# Mutations in a minibinder against a NIPSNAP domain-containing protein

A tryptophan on a helix is the bulkiest residue of this site on the NIPSNAP domain-containing protein from Phenylobacterium. Nearby, a strand bearing two consecutive leucines runs into a loop.

Target sequence: MYDYFELTTGREAGAVQSVARGLAVAPVAPAAVFAPLLGYPSNTVLALFPALEAEAALAVTRAPGVTSALRTRLSPTARPAPGAAPAPGGIYVHNWFNIDAGAVEEFVALSVEAWPDFEARFDARIFGLFLAEESEPDRSQGARRLLLMTRYGDLGVWQASRDPTTDAMKIFARRRELTRVSLARSCVLLP

The starting design was a 65-residue minibinder that faced the site with two helices.

Starting sequence: GIFPENWNLEQFEKFQDKVNESLYKLFDYGDKLSEEEKKEARKAFKIVEKLAKKFYKEYAEEKKK

Co-folded model of the target and the binder:
């Protein structure tokens, strides 16, 4: 299990880097820290931690330079395997999906079916597909949320991968039929 | 300066946000873009990635200290 943080920083020069440095030396080390590329406001830090106890999670949200925070508890589905680390380099796309609650298994199965052709065709590697802990709004709407994290060689590769004529994209089109709303945004993994 | 190599971090962050306003379609489904829009997006991608790489190099160097 993981805790995913979307952190907002101040607007002063270097605020993102300052927050990222503080997280890197936290008592519990993050699994990954990302800085925004395109889609996120420029004063954003994304951080993936192993599941934290309440006090440690609160400390992340109150870290120096953080002005607001959203924490989401994530369970990995088919990926990542326990202990897997995101590969350095390239760019990452964090893609949120809101789906019917009954469609989680089919969504995951379609994703796993598509990945071999997708990864063989493009300079791309799925790091993980995560199921978000059900929130009260999710429950009331009969919905669940998934987060897909994919590394691409660059943004041009990501753009090219949207070609609807590939076998993988035909499977992703079926997955899209299960999807109420999606939002993909790009970032860069910090070393 | 008239060249991006003179930009500070604040100028880069403002450019990032401006590109987001101009290219928000990419974050939904890029297959809805014309070929001319895709070409223009690739130019912006190169600029954003080059500047991000510059500032990540600075972050990595400071982290070693």
């Amino acid at each position: 299990m993981y805790d995913y943080f979307e952190l907002t920083t101040g607007r002063e020069a270097g605020a993102v880097q300052s927050v990222a440095r503080g997280l890197a030396v936290a008592p519990v080390a993050p699994a990954a820290v990302f800085a925004p590329l395109l889609g996120y406001p420029s004063n954003t830090v994304l951080a993936l931690f192993p599941a934290l106890e309440a006090e440690a999670a609160l400390a992340v949200t109150r870290a120096p330079g953080v002005t607001s925070a959203l924490r989401t508890r994530l369970s990995p589905t088919a990926r990542p395997a326990p202990g897997a680390a995101p590969a350095p380099g390239g760019i990452y796309v964090h893609n949120w999906f809101n789906i019917d609650a009954g469609a989680v298994e089919e969504f995951v199965a379609l994703s796993v079916e598509a990945w071999p052709d997708f990864e063989a065709r493009f300079d791309a590697r799925i790091f993980g597909l995560f199921l978000a802990e059900e929130s009260e709004p999710d429950r009331s709407q009969g919905a669940r949320r998934l987060l897909l994290m994919t590394r691409y060689g660059d943004l041009g590769v990501w753009q090219a991968s949207r070609d609807p004529t590939t076998d993988a994209m035909k499977i992703f089109a079926r997955r899209r039929e299960l999807t109420r709303v999606s939002l993909a945004r790009s970032c860069v993994l910090l070393p | 300066g008239i060249f991006p190599e003179n930009w500070n971090l604040e100028q880069f962050e403002k450019f990032q946000d401006k590109v987001n306003e101009s290219l928000y379609k990419l974050f939904d489904y890029g297959d809805k873009l014309s070929e001319e829009e895709k070409k223009e997006a690739r130019k912006a991608f190169k600029i954003v990635e080059k500047l991000a790489k510059k500032f990540y190099k600075e972050y990595a160097e400071e982290k070693k200290k």

All structures and effects on binding were computational predictions, and none was measured. Mutations refer to the binder and were made on the running best, initially the starting design.

## 1. Val48Thr

Val48Thr replaced a helix 2 valine that rested against target Leu37 and Leu38. With it in place, the target was predicted to be engaged far worse than by the running best. No reliable binding mode emerged. Threonine is about as large as valine, so its hydroxyl probably suited this greasy patch poorly.

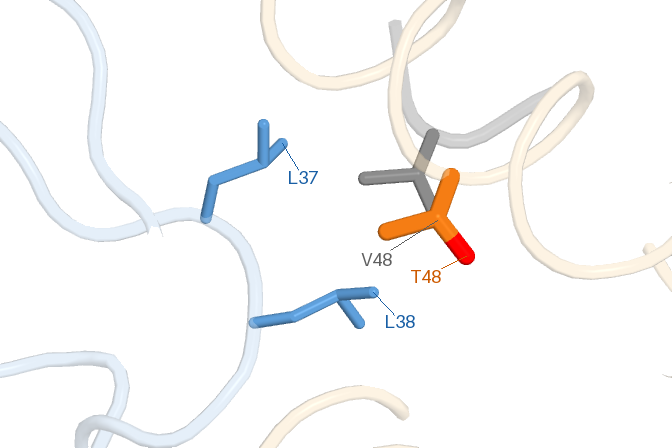
Val48Thr, with the old side chain in gray, the new one in orange, and target Leu37 and Leu38 in blue. Only one of the repeated predictions is pictured each time, with dashes for its possible hydrogen bonds; the description keeps to bonds found in a majority of the models.

## 2. Gln16Trp+Phe45Leu

Binder Gln16, on helix 1, hydrogen-bonded to the backbone of target Pro36 and Leu37, while binder Phe45, on helix 2, touched target Leu38, Leu155 and Gln159. Against the running best, Gln16Trp+Phe45Leu lost heavily on predicted affinity. The variant could not be placed with confidence, and either lost hydrogen bonds or reduced packing may have been responsible.

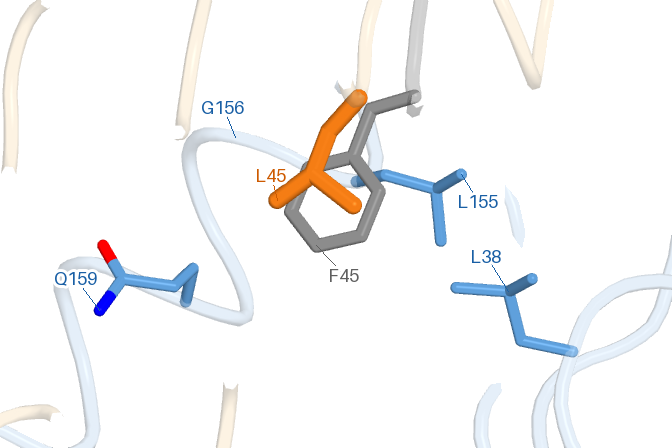
Phe45Leu beside target Leu38, Leu155 and Gln159.

## 3. Asn20Ile

Binder Asn20, on helix 1, hydrogen-bonded to the loop backbone at target Gly39 and Tyr40. With Asn20Ile, the binder was predicted to grip the target worse. Its placement became uncertain, plausibly because a hydrocarbon side chain cannot make those bonds.

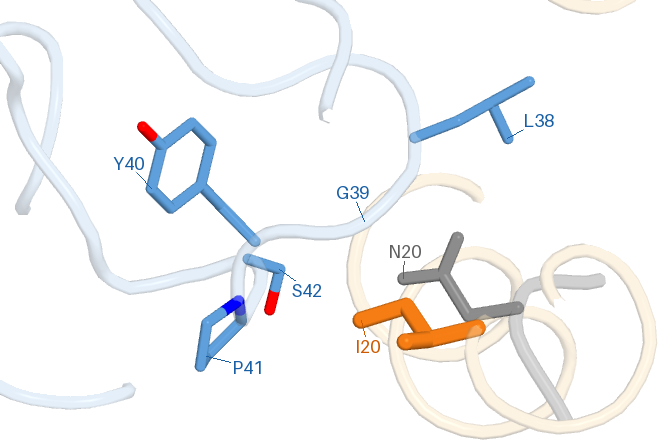
Asn20Ile beside target Leu38 through Ser42.

## 4. Leu23Tyr+Arg42Leu

Binder Leu23, on helix 1, had no lasting target contact, and binder Arg42, on helix 2, hydrogen-bonded to target Gln159. Leu23Tyr+Arg42Leu left the modelled hold tighter and was carried forward. The tyrosine found no steady partner, and the leucine only grazed target Gln159. Binder Lys38 and Phe45 also lost contact with that glutamine, so the contacts did not explain the gain.

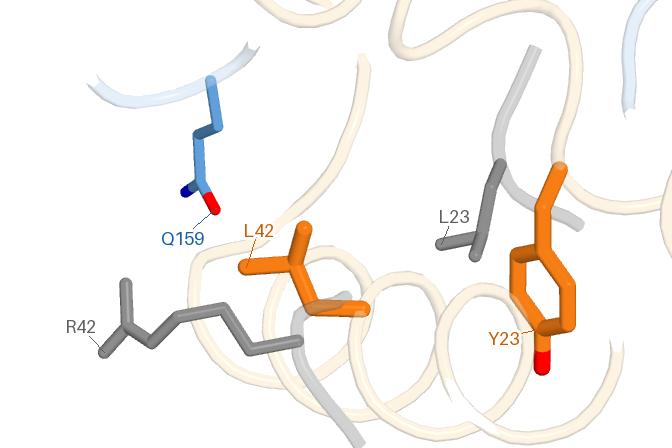
Leu23Tyr+Arg42Leu with target Gln159.

## 5. Gln16Met+Phe45Trp

Gln16Met+Phe45Trp replaced the backbone-bonding glutamine and a phenylalanine that now touched only target Leu38. The variant was computed to engage the target far less strongly than the running best did. No dependable complex resulted, perhaps owing to the missing amide, the larger ring or both.

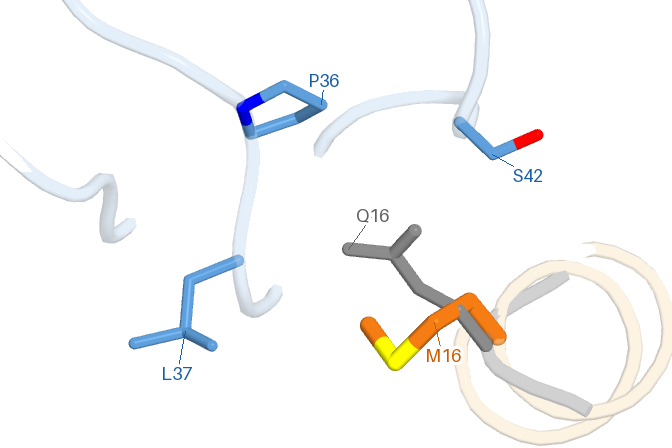
Gln16Met beside target Pro36, Leu37 and Ser42.

## 6. Leu9Glu+Phe27Leu

On helix 1, binder Leu9 touched target Ala13, and binder Phe27 lay against target Leu38 and Trp158. With Leu9Glu+Phe27Leu in place, predicted engagement was worse than for the running best. The binding mode was unresolved. Both mutations reduced nonpolar surface, and their effects could not be separated.

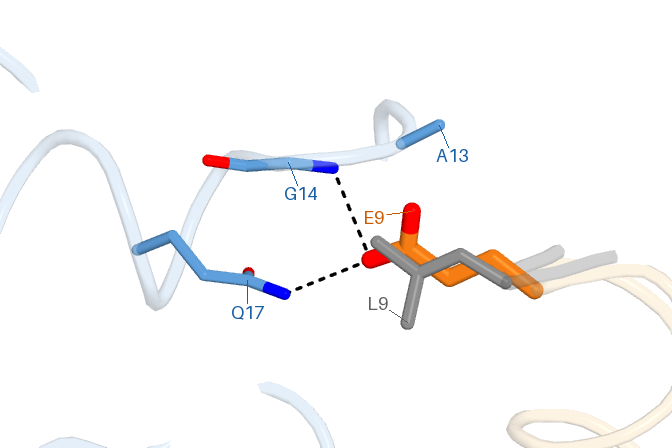
Leu9Glu near target Ala13, Gly14 and Gln17.

## 7. Tyr56Ile

Binder Tyr56, on helix 2, contacted target Ala35, Val188 and Leu190. Against the running best, Tyr56Ile roughly tied on predicted affinity and was not kept. The binder shifted, with the isoleucine meeting target Val188 and Pro191. New contacts elsewhere, including those to target Leu155, may have offset losses along helix 1.

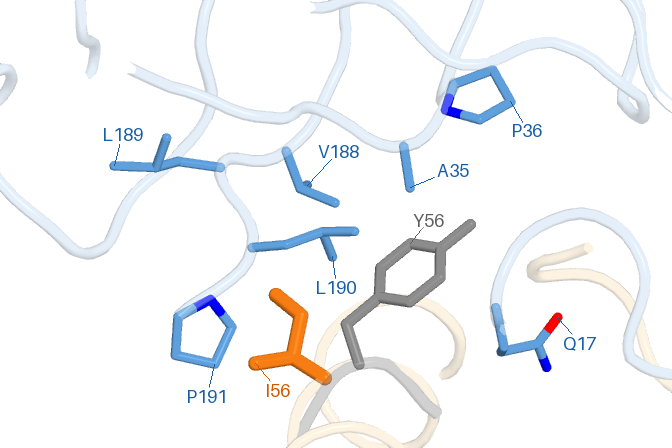
Tyr56Ile among target Ala35, Val188, Leu190 and Pro191.

## 8. Phe27Lys

Phe27Lys put a flexible, charged side chain where a ring had touched target Leu38 and Trp158. With it, the binder was predicted to grip the target far better, and the mutation was retained. The lysine lay against target Leu183, binder Tyr23 reached target Trp158, and binder Tyr24 hydrogen-bonded to the backbone of target Gly39. Removing the ring may have let both tyrosines settle onto the target.

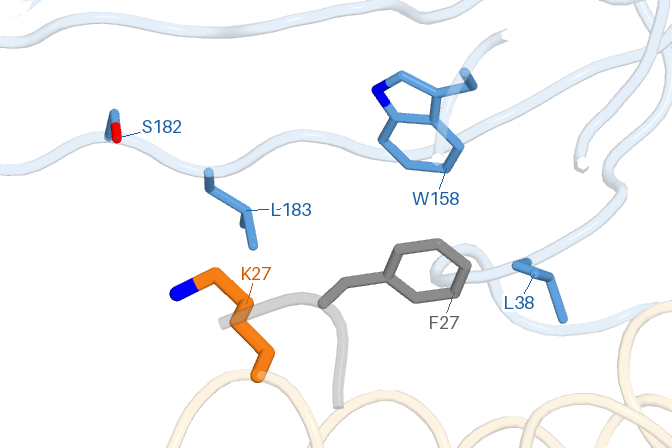
Phe27Lys near target Leu38, Trp158 and Leu183.

## 9. Glu49Trp

Binder Glu49, on helix 2, touched target Ile91 and hydrogen-bonded to the backbone of target Leu155, close to the like-charged target Asp154. Glu49Trp left the computed hold far looser than that of the running best. The ring added contacts with target Leu37 and Gly90, but the hydrogen bond vanished and binder Tyr23 left target Trp158. These losses apparently outweighed any relief from charge repulsion.

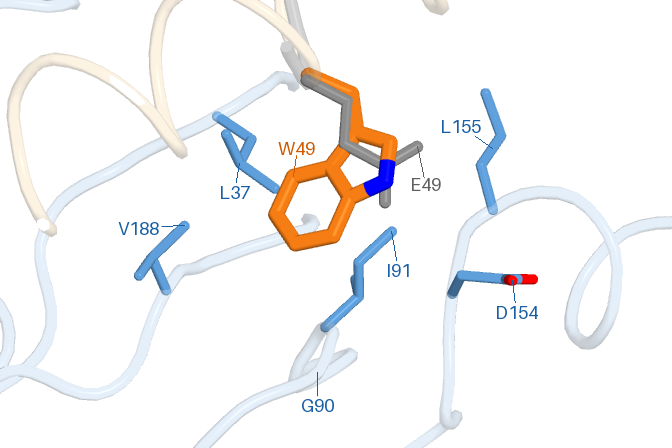
Glu49Trp among target Leu37, Ile91, Asp154 and Leu155.

## 10. Glu13Leu+Ala52Thr

Binder Glu13, on helix 1, touched target Ser42, while binder Ala52, on helix 2, just brushed target Leu37 and Val188. In the prediction, Glu13Leu+Ala52Thr engaged the target far less strongly than the running best did. Both positions kept their partners, with the threonine making fuller contact. A hydroxyl crowded against nonpolar residues may have been costly, as may the lost charge.

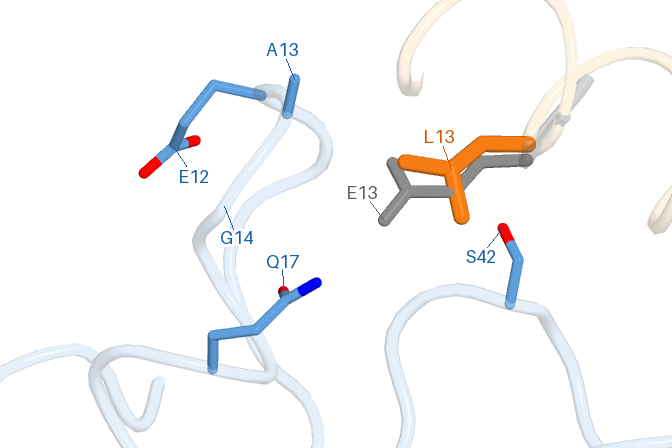
Glu13Leu near target Ala13, Gln17 and Ser42.

## 11. Asn6Phe

Asn6Phe altered a binder loop residue with no persistent target contact. With it in place, the target was predicted to be engaged far worse than by the running best. The phenylalanine also lacked a steady partner, so the contacts offered no explanation.

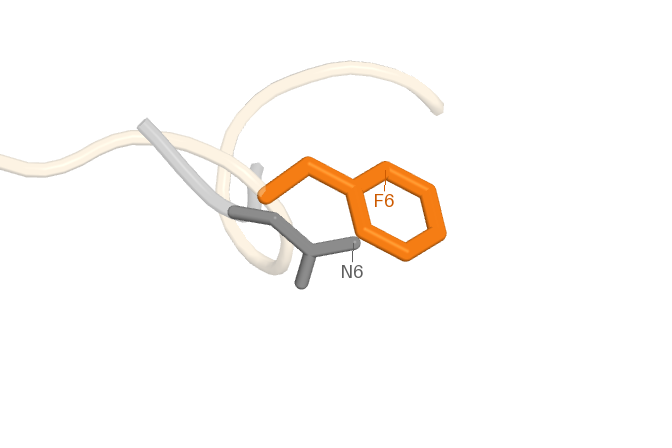
Asn6Phe, with no target residue close enough to be drawn.

## 12. Asp17Glu

Binder Asp17, on helix 1, formed a salt bridge with target Arg11 and hydrogen bonds with the side chain and backbone of target Ser42. Against the running best, Asp17Glu lost by a wide margin on computed affinity. The glutamate kept those interactions, although binder Glu13 parted from target Ser42. The extra methylene may have strained the fit, but the contacts hardly accounted for so large a drop.

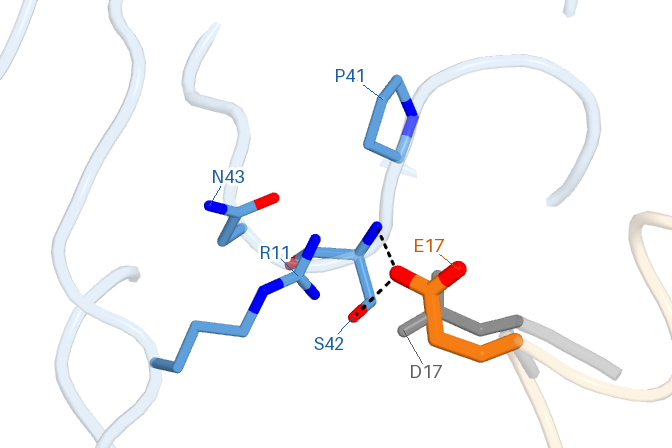
Asp17Glu beside target Arg11 and Ser42.

## 13. Glu49Leu+Lys53Leu

Binder Glu49 bonded to the backbone of target Leu155, and binder Lys53, one turn along, skimmed target Gly90, Ile91, Gly153 and Asp154. With Glu49Leu+Lys53Leu, the modelled grip was far worse. No trustworthy arrangement was found. Loss of the glutamate's hydrogen bond would agree with trial 9, though the lysine may also have mattered.

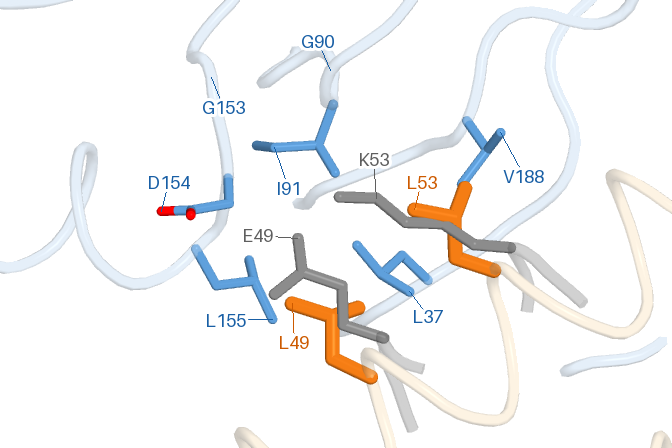
Glu49Leu+Lys53Leu laid onto the earlier design's pose, near target Gly90, Ile91, Asp154 and Leu155.

## 14. Phe45Lys

Phe45Lys replaced the ring resting on target Leu38. It left the predicted hold far looser than that of the running best. The binder's position was poorly defined, suggesting that this leucine needed a nonpolar partner.

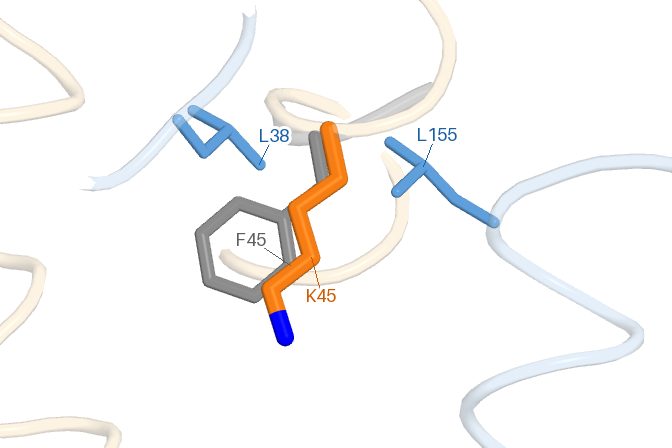
Phe45Lys beside target Leu38 and Leu155.

## 15. Gln16Phe

Gln16Phe removed the amide bonded to the backbone of target Pro36 and Leu37. This variant was expected to engage the target far less strongly than the running best did. It could not be positioned reliably. Like tryptophan and methionine earlier, phenylalanine probably could not reproduce the amide's hydrogen bonds.

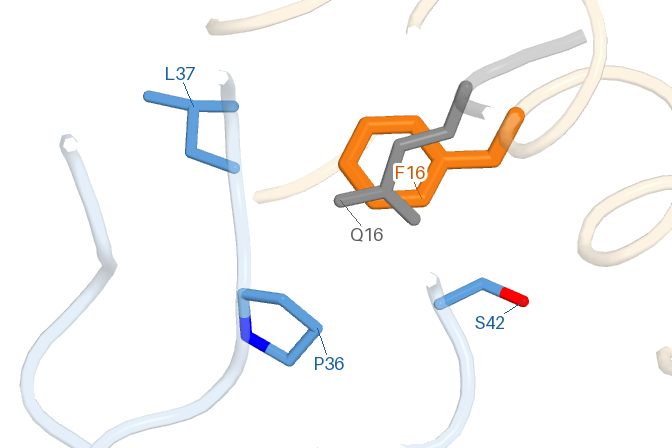
Gln16Phe beside target Pro36, Leu37 and Ser42.

## 16. Lys27Tyr+Tyr56Val

Binder Lys27 touched target Leu183, and binder Tyr56 touched target Gln17, Ala35, Val188 and Leu190. With Lys27Tyr+Tyr56Val in place, computed engagement was far worse than for the running best. The new tyrosine hydrogen-bonded to target Asn95 and met target Trp158 and Ala184, while the valine contacted target Val188 and Pro191. The binder shifted and its Gln16 lost its bonds to the target backbone, a likely cost attributable to neither mutation alone.

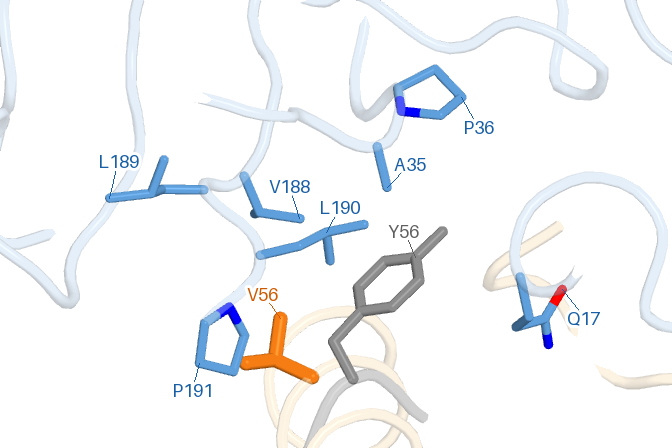
Tyr56Val among target Ala35, Val188, Leu190 and Pro191.

## 17. Asp17Ala+Tyr59Asp

Binder Asp17 held target Arg11 and Ser42, while binder Tyr59, on helix 2, covered target Gln17, Ala20, Arg21 and Pro191. Against the running best, Asp17Ala+Tyr59Asp lost heavily on modelled affinity. The alanine scarcely reached target Ser42, and the new aspartate gained a salt bridge to target Arg21 as binder Glu62 lost its own. That exchange probably did little to repay the missing hydrogen bonds and packing.

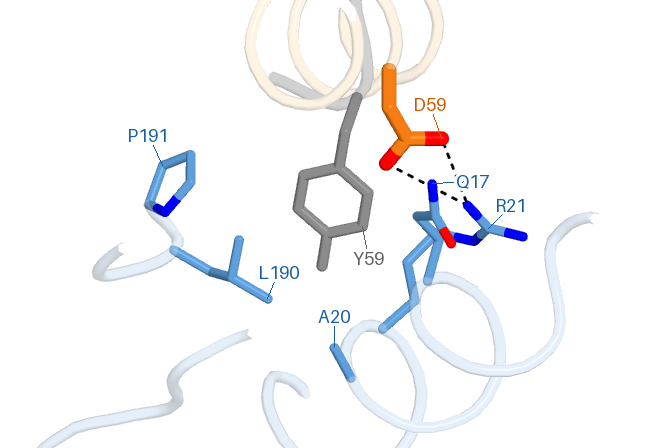
Tyr59Asp near target Gln17, Ala20, Arg21 and Pro191.

## 18. Tyr56Thr

Tyr56Thr shortened the side chain lying against target Gln17, Ala35, Val188 and Leu190. With it, the binder was predicted to grip the target better, and the mutation was kept. The threonine touched only target Leu190, but binder Leu9 reached target Gln17, and binder Lys53 met target Gly90 and hydrogen-bonded to the backbone of target Gly153. The gain may have come from these indirect contacts. Smaller size alone seemed insufficient, since isoleucine had tied in an earlier background and valine had lost alongside another mutation.

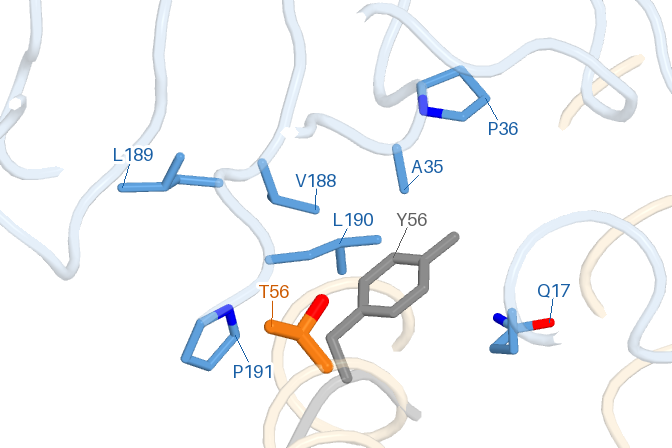
Tyr56Thr among target Gln17, Ala35, Val188 and Leu190.

## The resulting design and the target's preferences

The best design overall carried Leu23Tyr+Phe27Lys+Arg42Leu+Tyr56Thr. It was predicted to bind far better than the start, with a confidently modelled interface.

Final sequence: GIFPENWNLEQFEKFQDKVNESYYKLKDYGDKLSEEEKKEALKAFKIVEKLAKKFTKEYAEEKKK

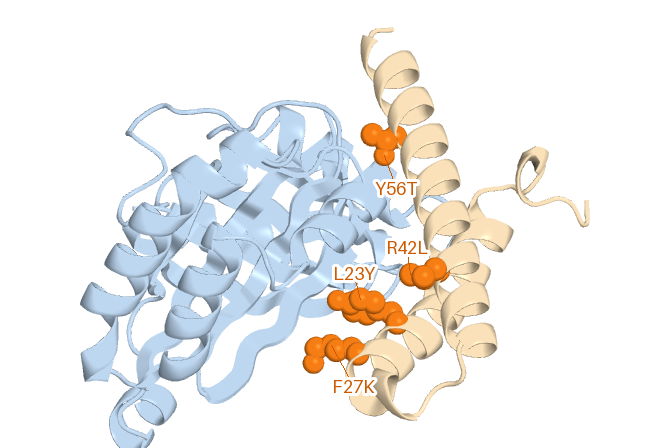
The final complex, with the target in pale blue, the binder in pale orange and side chains that differ from the start as orange spheres.

The predictions favored polar binder side chains that bonded to the target's backbone: Gln16, Asp17 and Asn20 along the stretch from target Pro36 to Ser42, and binder Glu49 at target Leu155. They also favored nonpolar cover for target Leu37 and Leu38, supplied by binder Val48 and Phe45. Around this core, they preferred lysine at binder position 27, with binder Tyr23 against target Trp158, and threonine at binder position 56.

The mutations to avoid, by the same predictions, were those that traded backbone-bonding groups for hydrophobic ones, lengthened binder Asp17, or brought polarity or charge against the target's paired leucines. Added contacts at a mutated position did not ensure improvement, and both favorable single mutations removed an aromatic ring while other binder residues gained contacts.